Biochemist: The target is RsfS, a ribosomal silencing factor from Bacteroidota. Where does our minibinder sit?

Structural biologist: Across the face of a sheet, between a loop and a helical stretch.

Biochemist: Here is the target sequence: MQNKNFIKDVNNDIISKENILKTLYLLKAQEIVSMNMGQLPNSICDFFIIAHGTSSLQVRSIAENLIYELRNHFCYRPHHVEGLQNAEWILIDYGDIVIHLFLESSRRFYDLESLWADTTIEKFDELL

And the starting binder: HSNPTPIKLIFAMILNRLEERFPDMTDEEKRLVKEVKEAIEDPEVSDSEVFEMFKEAMEAVLA

This is the structural model for those sequences.
Amino acid sequence: MQNKNFIKDVNNDIISKENILKTLYLLKAQEIVSMNMGQLPNSICDFFIIAHGTSSLQVRSIAENLIYELRNHFCYRPHHVEGLQNAEWILIDYGDIVIHLFLESSRRFYDLESLWADTTIEKFDELL
Amino acid sequence: HSNPTPIKLIFAMILNRLEERFPDMTDEEKRLVKEVKEAIEDPEVSDSEVFEMFKEAMEAVLA
């Protein structure tokens, strides 16, 4: 049985951090940031992308629409999605890029950005 | 056995990635990661308690 991941690897270069950030912006995700995890000696991926919504319904909608857009426009499928039902914290694993979508209160509680003190954190600005 | 919460599963995914990418962790780092994973499976340990253990493990590994 052939490994479906071979086909995904051929298409991997079409999906970029910048396209994900712009899509999140268009979906009205708030306070969109990226963390350069690949600069760390013990990196678990290249980038975390972190954003939030103001309600669980909005957070779930952002996650579902993001997955749809990336799949249908770029043929990129996540390896795993966790937390979608409760939408307090949704993790979307694309391999080298891991996306974290939070309810705002949960983002402030977990403060994920502070756990990797040596990372470069960049706020998304569409004009850049 | 009850299934871990989605929050606990997110911590498990991060720890699994860490172990996959860094097979050369020290024995102490491996012990801390193992303790978090055991807490993830324990329904009497809350999400916030797992989070505190997760922070300690990550600080040790990322130091």

Structural biologist: Binder helix 1 lies over the target's W89 and L91 and reaches loop residue I44, while helix 3 meets the target's Y110, L115 and W116. The structures and every effect on binding are computed, not measured.

Biochemist: The first candidate carries I7→Y, F11→N, M13→Y and F22→L. What happens?

Structural biologist: Binder I7 and F11 cover target W89 and Y110, M13 lies on the sheet, and F22 meets the loop. Predicted affinity is much lower. Both tyrosines gain hydrogen bonds, but N11 hardly reaches target W89, so lost nonpolar burial may outweigh them.

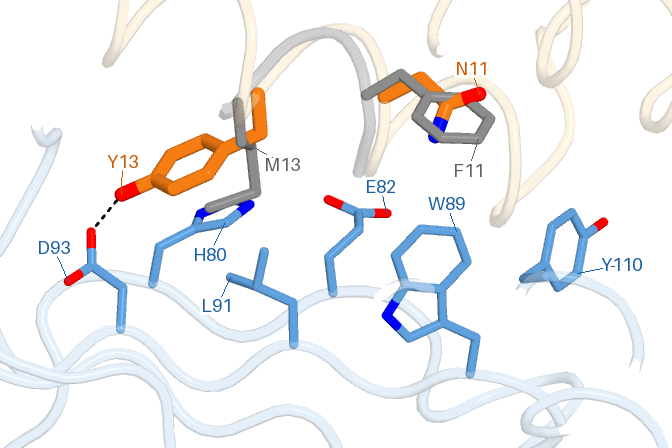
M13→Y and F11→N near target H80, W89 and D93, with old side chains gray, new ones orange and target residues blue. Throughout, dashed lines are the polar contacts of just the one model drawn; the text goes by what most predictions agree on, which may be fewer bonds.

Biochemist: And R21→W, F22→W, F51→L and L62→A?

Structural biologist: Binder R21 hydrogen-bonds to the target's I44 backbone, with F22 nearby; F51 and L62 contact the target's helical stretch. The set is predicted to be very harmful. No reliable placement emerges, so contacts cannot explain it.

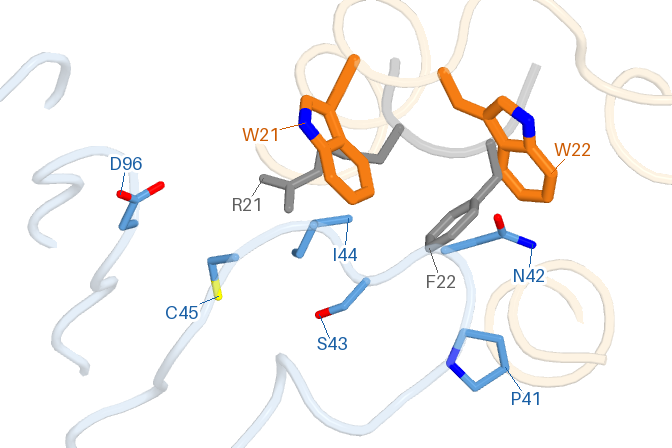
R21→W and F22→W beside target P41, N42, S43 and I44.

Biochemist: What about P6→S, I10→W, R17→Y and F54→L?

Structural biologist: Binder P6 is peripheral, I10 rests on target W89 and L91, R17 forms a salt bridge with target D93, and F54 touches target L115. This is predicted to weaken binding. The binder docks differently, with W10 at target D93, perhaps because tryptophan outgrows the old spot and tyrosine cannot supply arginine's charge.

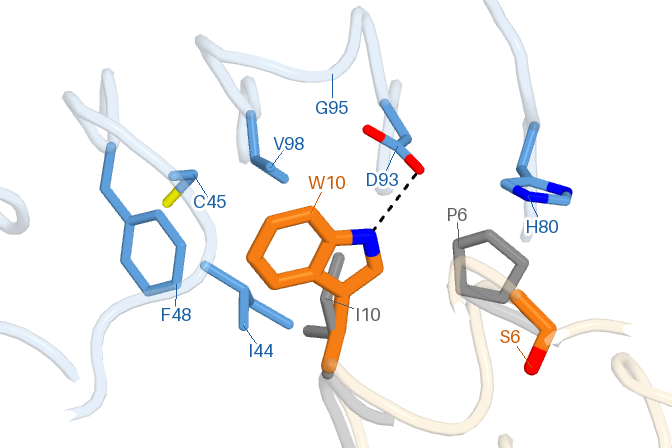
I10→W and P6→S near target I44, H80 and D93, with the old binder laid onto the new pose.

Biochemist: Suppose we take I10→M, L18→D, F51→V and F54→E?

Structural biologist: Binder I10 meets the sheet, L18 the target's I44, and both phenylalanines the helical stretch. The combination is predicted to be strongly deleterious. The docking is too uncertain to read, though burying acids against nonpolar surfaces is generally costly.

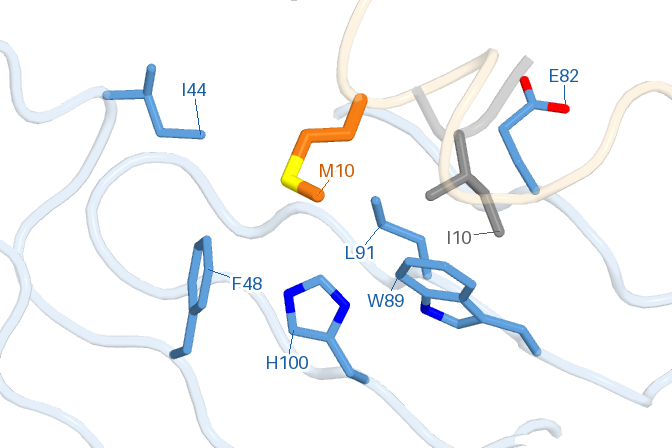
I10→M among target E82, W89 and L91.

Biochemist: How do F54→R, M58→I, V61→M and L62→I fare?

Structural biologist: Binder F54, M58 and L62 cover target L115 and W116, and V61's backbone bonds to target N42. Predicted affinity is far lower, with no trustworthy pose. Possibly the charge and β-branched side chains suit helix 3's nonpolar face poorly.

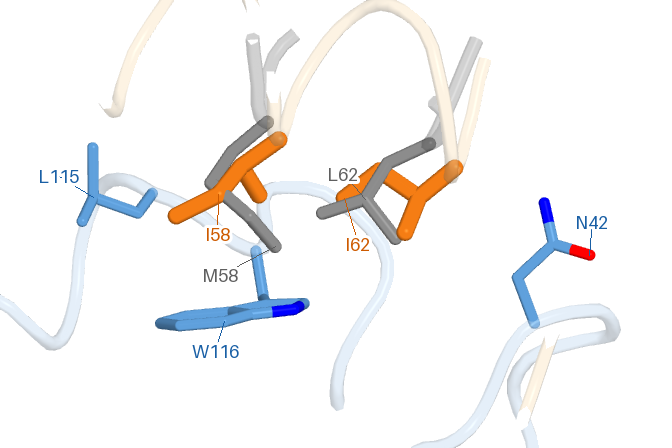
L62→I and M58→I near target N42, L115 and W116, with the variant laid onto the earlier pose.

Biochemist: What of I7→R, L9→R, I10→E and S48→I?

Structural biologist: Binder I7, L9 and I10 line the target surface around E82 and W89; S48 grazes target F109. These are predicted to weaken binding greatly. The binder relocates, R7 bonding to the target's H80 backbone and E10 to target H100. Charges probably make poor cover for the tryptophan.

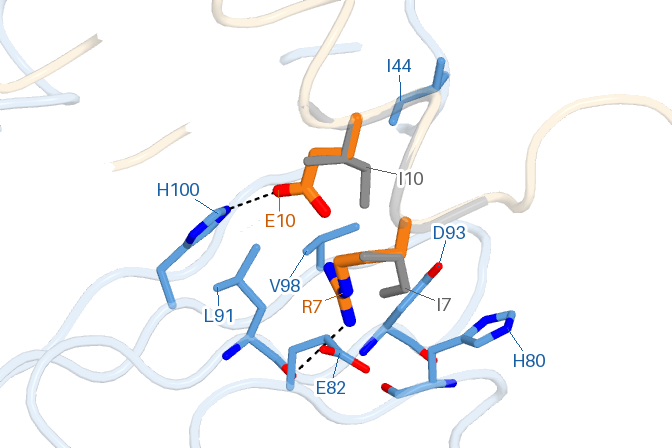
I7→R and I10→E near target H80, L91 and H100, with the old binder laid onto the new pose.

Biochemist: Where do M13→I, I14→L, F22→N and A63→Q lead?

Structural biologist: Binder M13 touches target H80, E82 and L91, I14 skims target H100, F22 leans on the loop, and A63 is free. They are predicted to be beneficial, and all enter the running best. I13 keeps methionine's partners, L14 settles against target L91 and H100, and N22 hydrogen-bonds to the target's N42 backbone. Closer packing and that bond plausibly help, though neither is isolated.

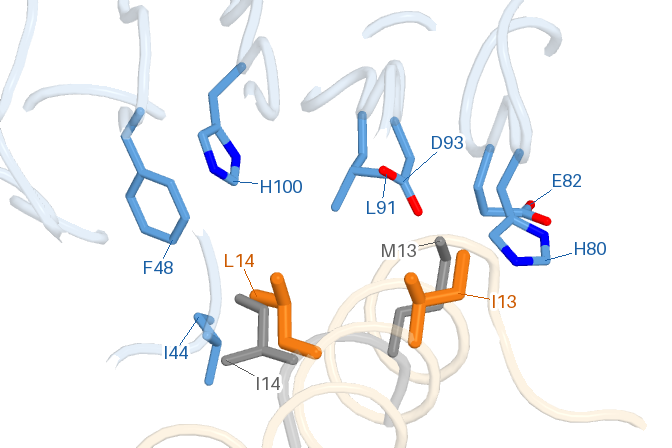
M13→I and I14→L against target H80, L91 and H100.

Biochemist: On that background, I7→F, N22→Q, D47→Y and L62→F?

Structural biologist: Binder I7 sits on target W89 and Y110, N22 holds the loop, D47 brushes target Y110, and L62 touches target N42 and W116. Predicted affinity is sharply lower. In a different pose, Y47 occupies the sheet and Q22 loses contact; the added bulk may not fit the earlier arrangement.

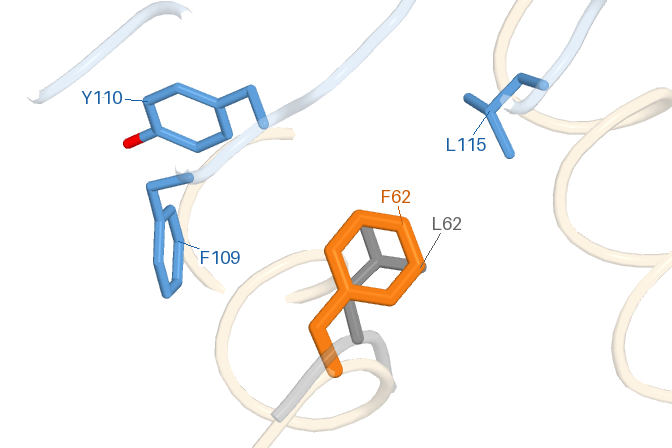
L62→F near target F109, Y110 and L115, with the old binder laid onto the new pose.

Biochemist: Then I7→L, R21→T, K55→W and Q63→L?

Structural biologist: Binder I7 covers target W89, R21 target I44 and C45, and K55 target L115, while Q63 grazes the loop. This candidate is predicted to be very harmful. Yet L7 keeps its partners, T21 bonds to the target's S43 backbone, and W55 touches more surface. The contacts leave the loss unexplained.

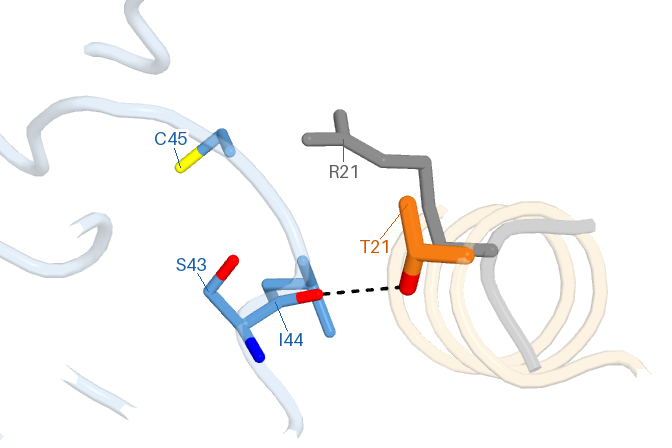
R21→T beside target S43, I44 and C45.

Biochemist: What follows from L9→Q, I10→F, F11→Y and K55→A?

Structural biologist: Binder L9, I10 and F11 span target E82 and W89, and K55 meets target L115. The mutations are predicted to be highly deleterious. F10 moves toward target F48 as the binder slides, and binder I13 and L14 leave target L91, suggesting the ring displaces helix 1.

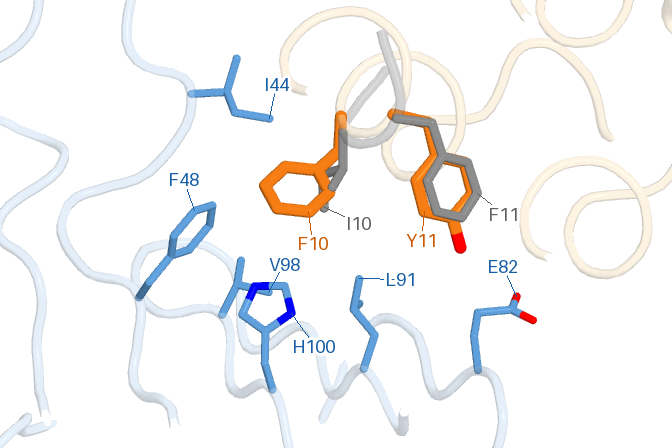
I10→F and F11→Y near target F48, E82 and L91, with the old binder laid onto the new pose.

Biochemist: And P6→R, F11→M, N22→F and R31→E?

Structural biologist: Binder P6 skirts the sheet, F11 touches target W89, N22 bonds to the loop, and R31 has no steady partner. Together they are predicted to be neutral, so the running best stays. The pose changes, and R6's new salt bridge with target D93 may offset the lost loop bond.

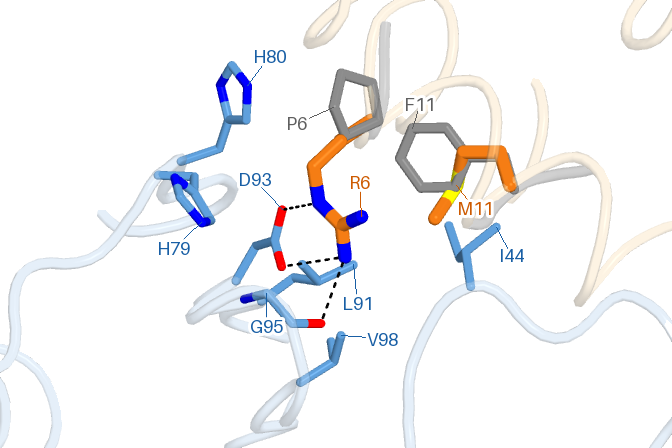
P6→R and F11→M near target L91, D93 and G95, with the old binder laid onto the new pose.

Biochemist: How about L9→E, I10→P, F51→W and L62→F?

Structural biologist: Binder L9 and I10 contact the sheet, F51 target Y110, and L62 target N42 and W116. Predicted affinity is much lower. The larger rings find extra partners, but proline may distort helix 1, and E9 faces a like charge in target E82.

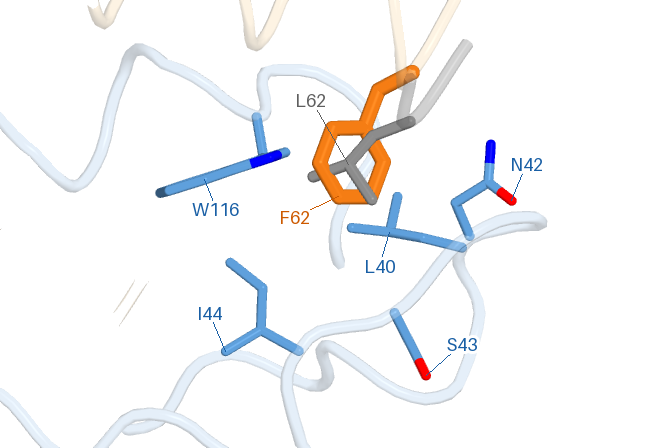
L62→F among target L40, N42, I44 and W116.

Biochemist: Consider L14→I, R17→S, R21→V and M58→W.

Structural biologist: Binder L14 touches target L91 and H100, R17 pairs with target D93, and R21 and M58 flank target I44. This is predicted to weaken binding. I14 loses the histidine, and S17 lacks arginine's salt bridge and bonds to the target backbone, a likely cost.

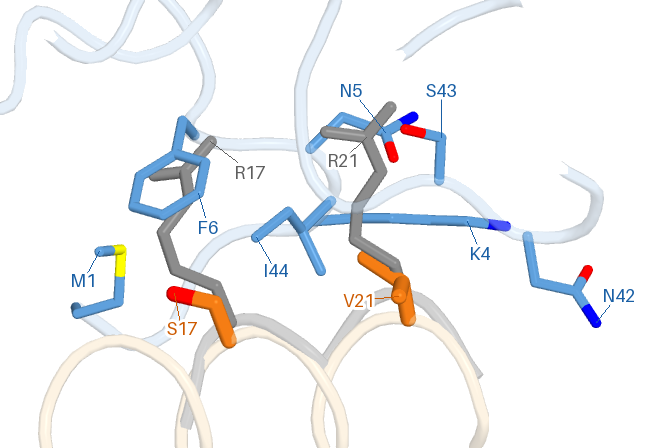
R17→S and R21→V near target F6, S43 and I44.

Biochemist: What do S2→P, R21→K, K55→M and E59→R do?

Structural biologist: Binder S2 and E59 have no steady partners, R21 lies along target I44 and C45, and K55 touches target L115. They are predicted to strengthen binding, and all join the running best. K21 retains target I44, M55 spans target L112 and L115, and R59 reaches L115 too. Better cover of those leucines is a plausible reason, though no mutation is tested alone.

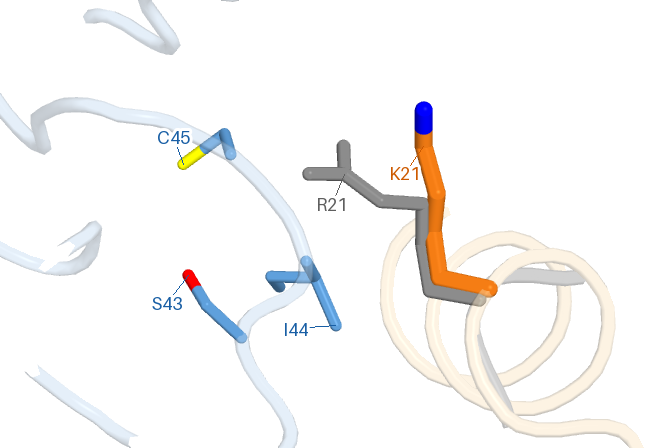
R21→K next to target S43, I44 and C45.

Biochemist: From there, I7→P, F11→M, I13→V and E56→K?

Structural biologist: Binder I7 and F11 meet target W89, I13 lies on the sheet, and E56 makes no steady contact. The set is predicted to be harmless but no gain, and is not kept. P7, M11 and V13 preserve most contacts, probably because they remain nonpolar; proline is also easier to accommodate near a helix's start.

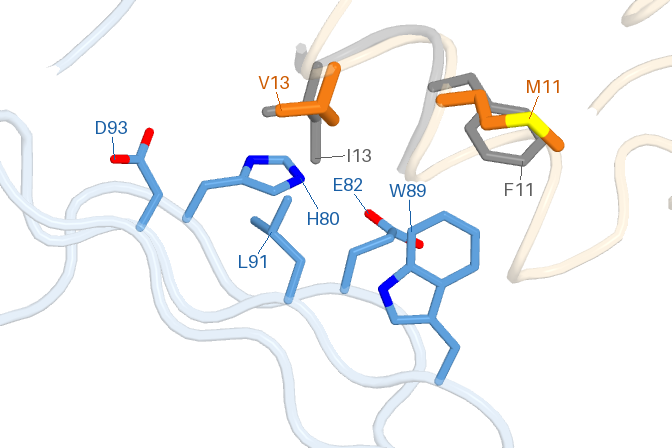
I13→V and F11→M over target H80, W89 and L91.

Biochemist: And I7→V, N22→L, F51→M and R59→Y?

Structural biologist: Binder I7 and F51 share target W89 and Y110, N22 bonds to the loop, and R59 touches target L115. Predicted affinity is far lower. L22 cannot make the side-chain hydrogen bond, M51 leaves target W89 and L112, and Y59 loses contact. Any of these could contribute.

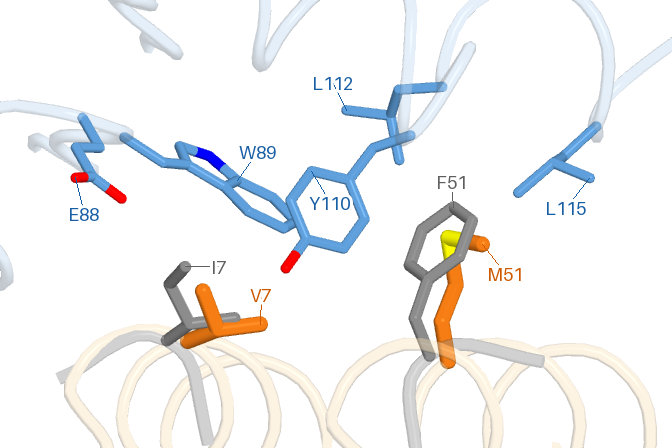
F51→M and I7→V near target W89, Y110 and L112.

Biochemist: What about L9→F, F11→Q, I13→Q and L62→D?

Structural biologist: Binder L9, F11 and I13 rest on the sheet, and L62 on target L40, L115 and W116. This is predicted to be severely deleterious. The binder docks elsewhere and both glutamines leave the sheet, presumably because polar groups suit these nonpolar patches badly.

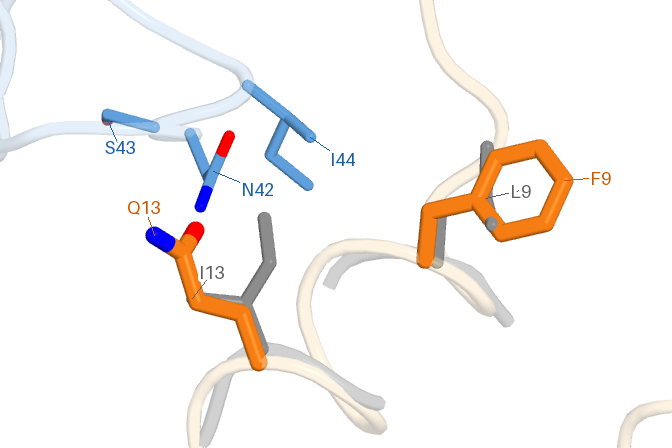
I13→Q and L9→F near target N42, S43 and I44, with the old binder laid onto the new pose.

Biochemist: Which design is best overall?

Structural biologist: The one combining M13→I, I14→L, F22→N and A63→Q with S2→P, R21→K, K55→M and E59→R. Its interface is confidently modelled, and its predicted affinity is higher than the start's: HPNPTPIKLIFAILLNRLEEKNPDMTDEEKRLVKEVKEAIEDPEVSDSEVFEMFMEAMRAVLQ

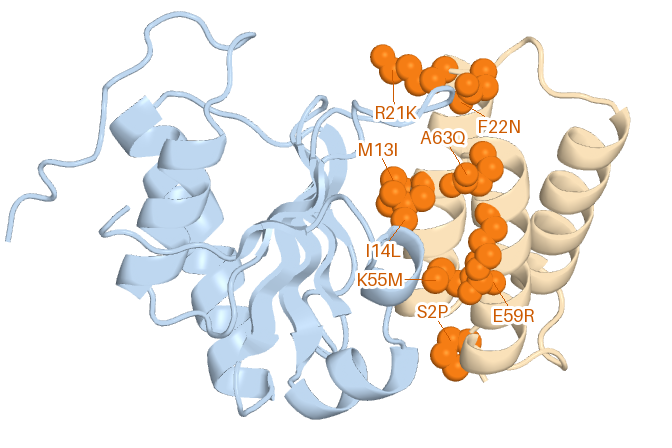
The final complex, target pale blue and binder pale orange, with side chains that differ from the start as orange spheres.

Biochemist: So what does this target want?

Structural biologist: The predictions favor a nonpolar helix 1 face over the target's W89 and L91: isoleucine at binder position 10, leucine at 14, and hydrophobic side chains at 7, 11 and 13, where there is some latitude. They favor binder R17 pairing with target D93, L18 and K21 beside target I44, and N22 bonding to the loop backbone. On helix 3, they favor F51 against target W89, Y110 and L112, M55, M58 and R59 around target L115, and L62 by target W116.

Since mutations come in groups, each preference is an inference. Still, the predictions argue against acids or other polar groups on the nonpolar patches, bulky rings or proline at binder position 10, and giving up R17, F51 or L62. Extra contacts alone do not ensure higher predicted affinity.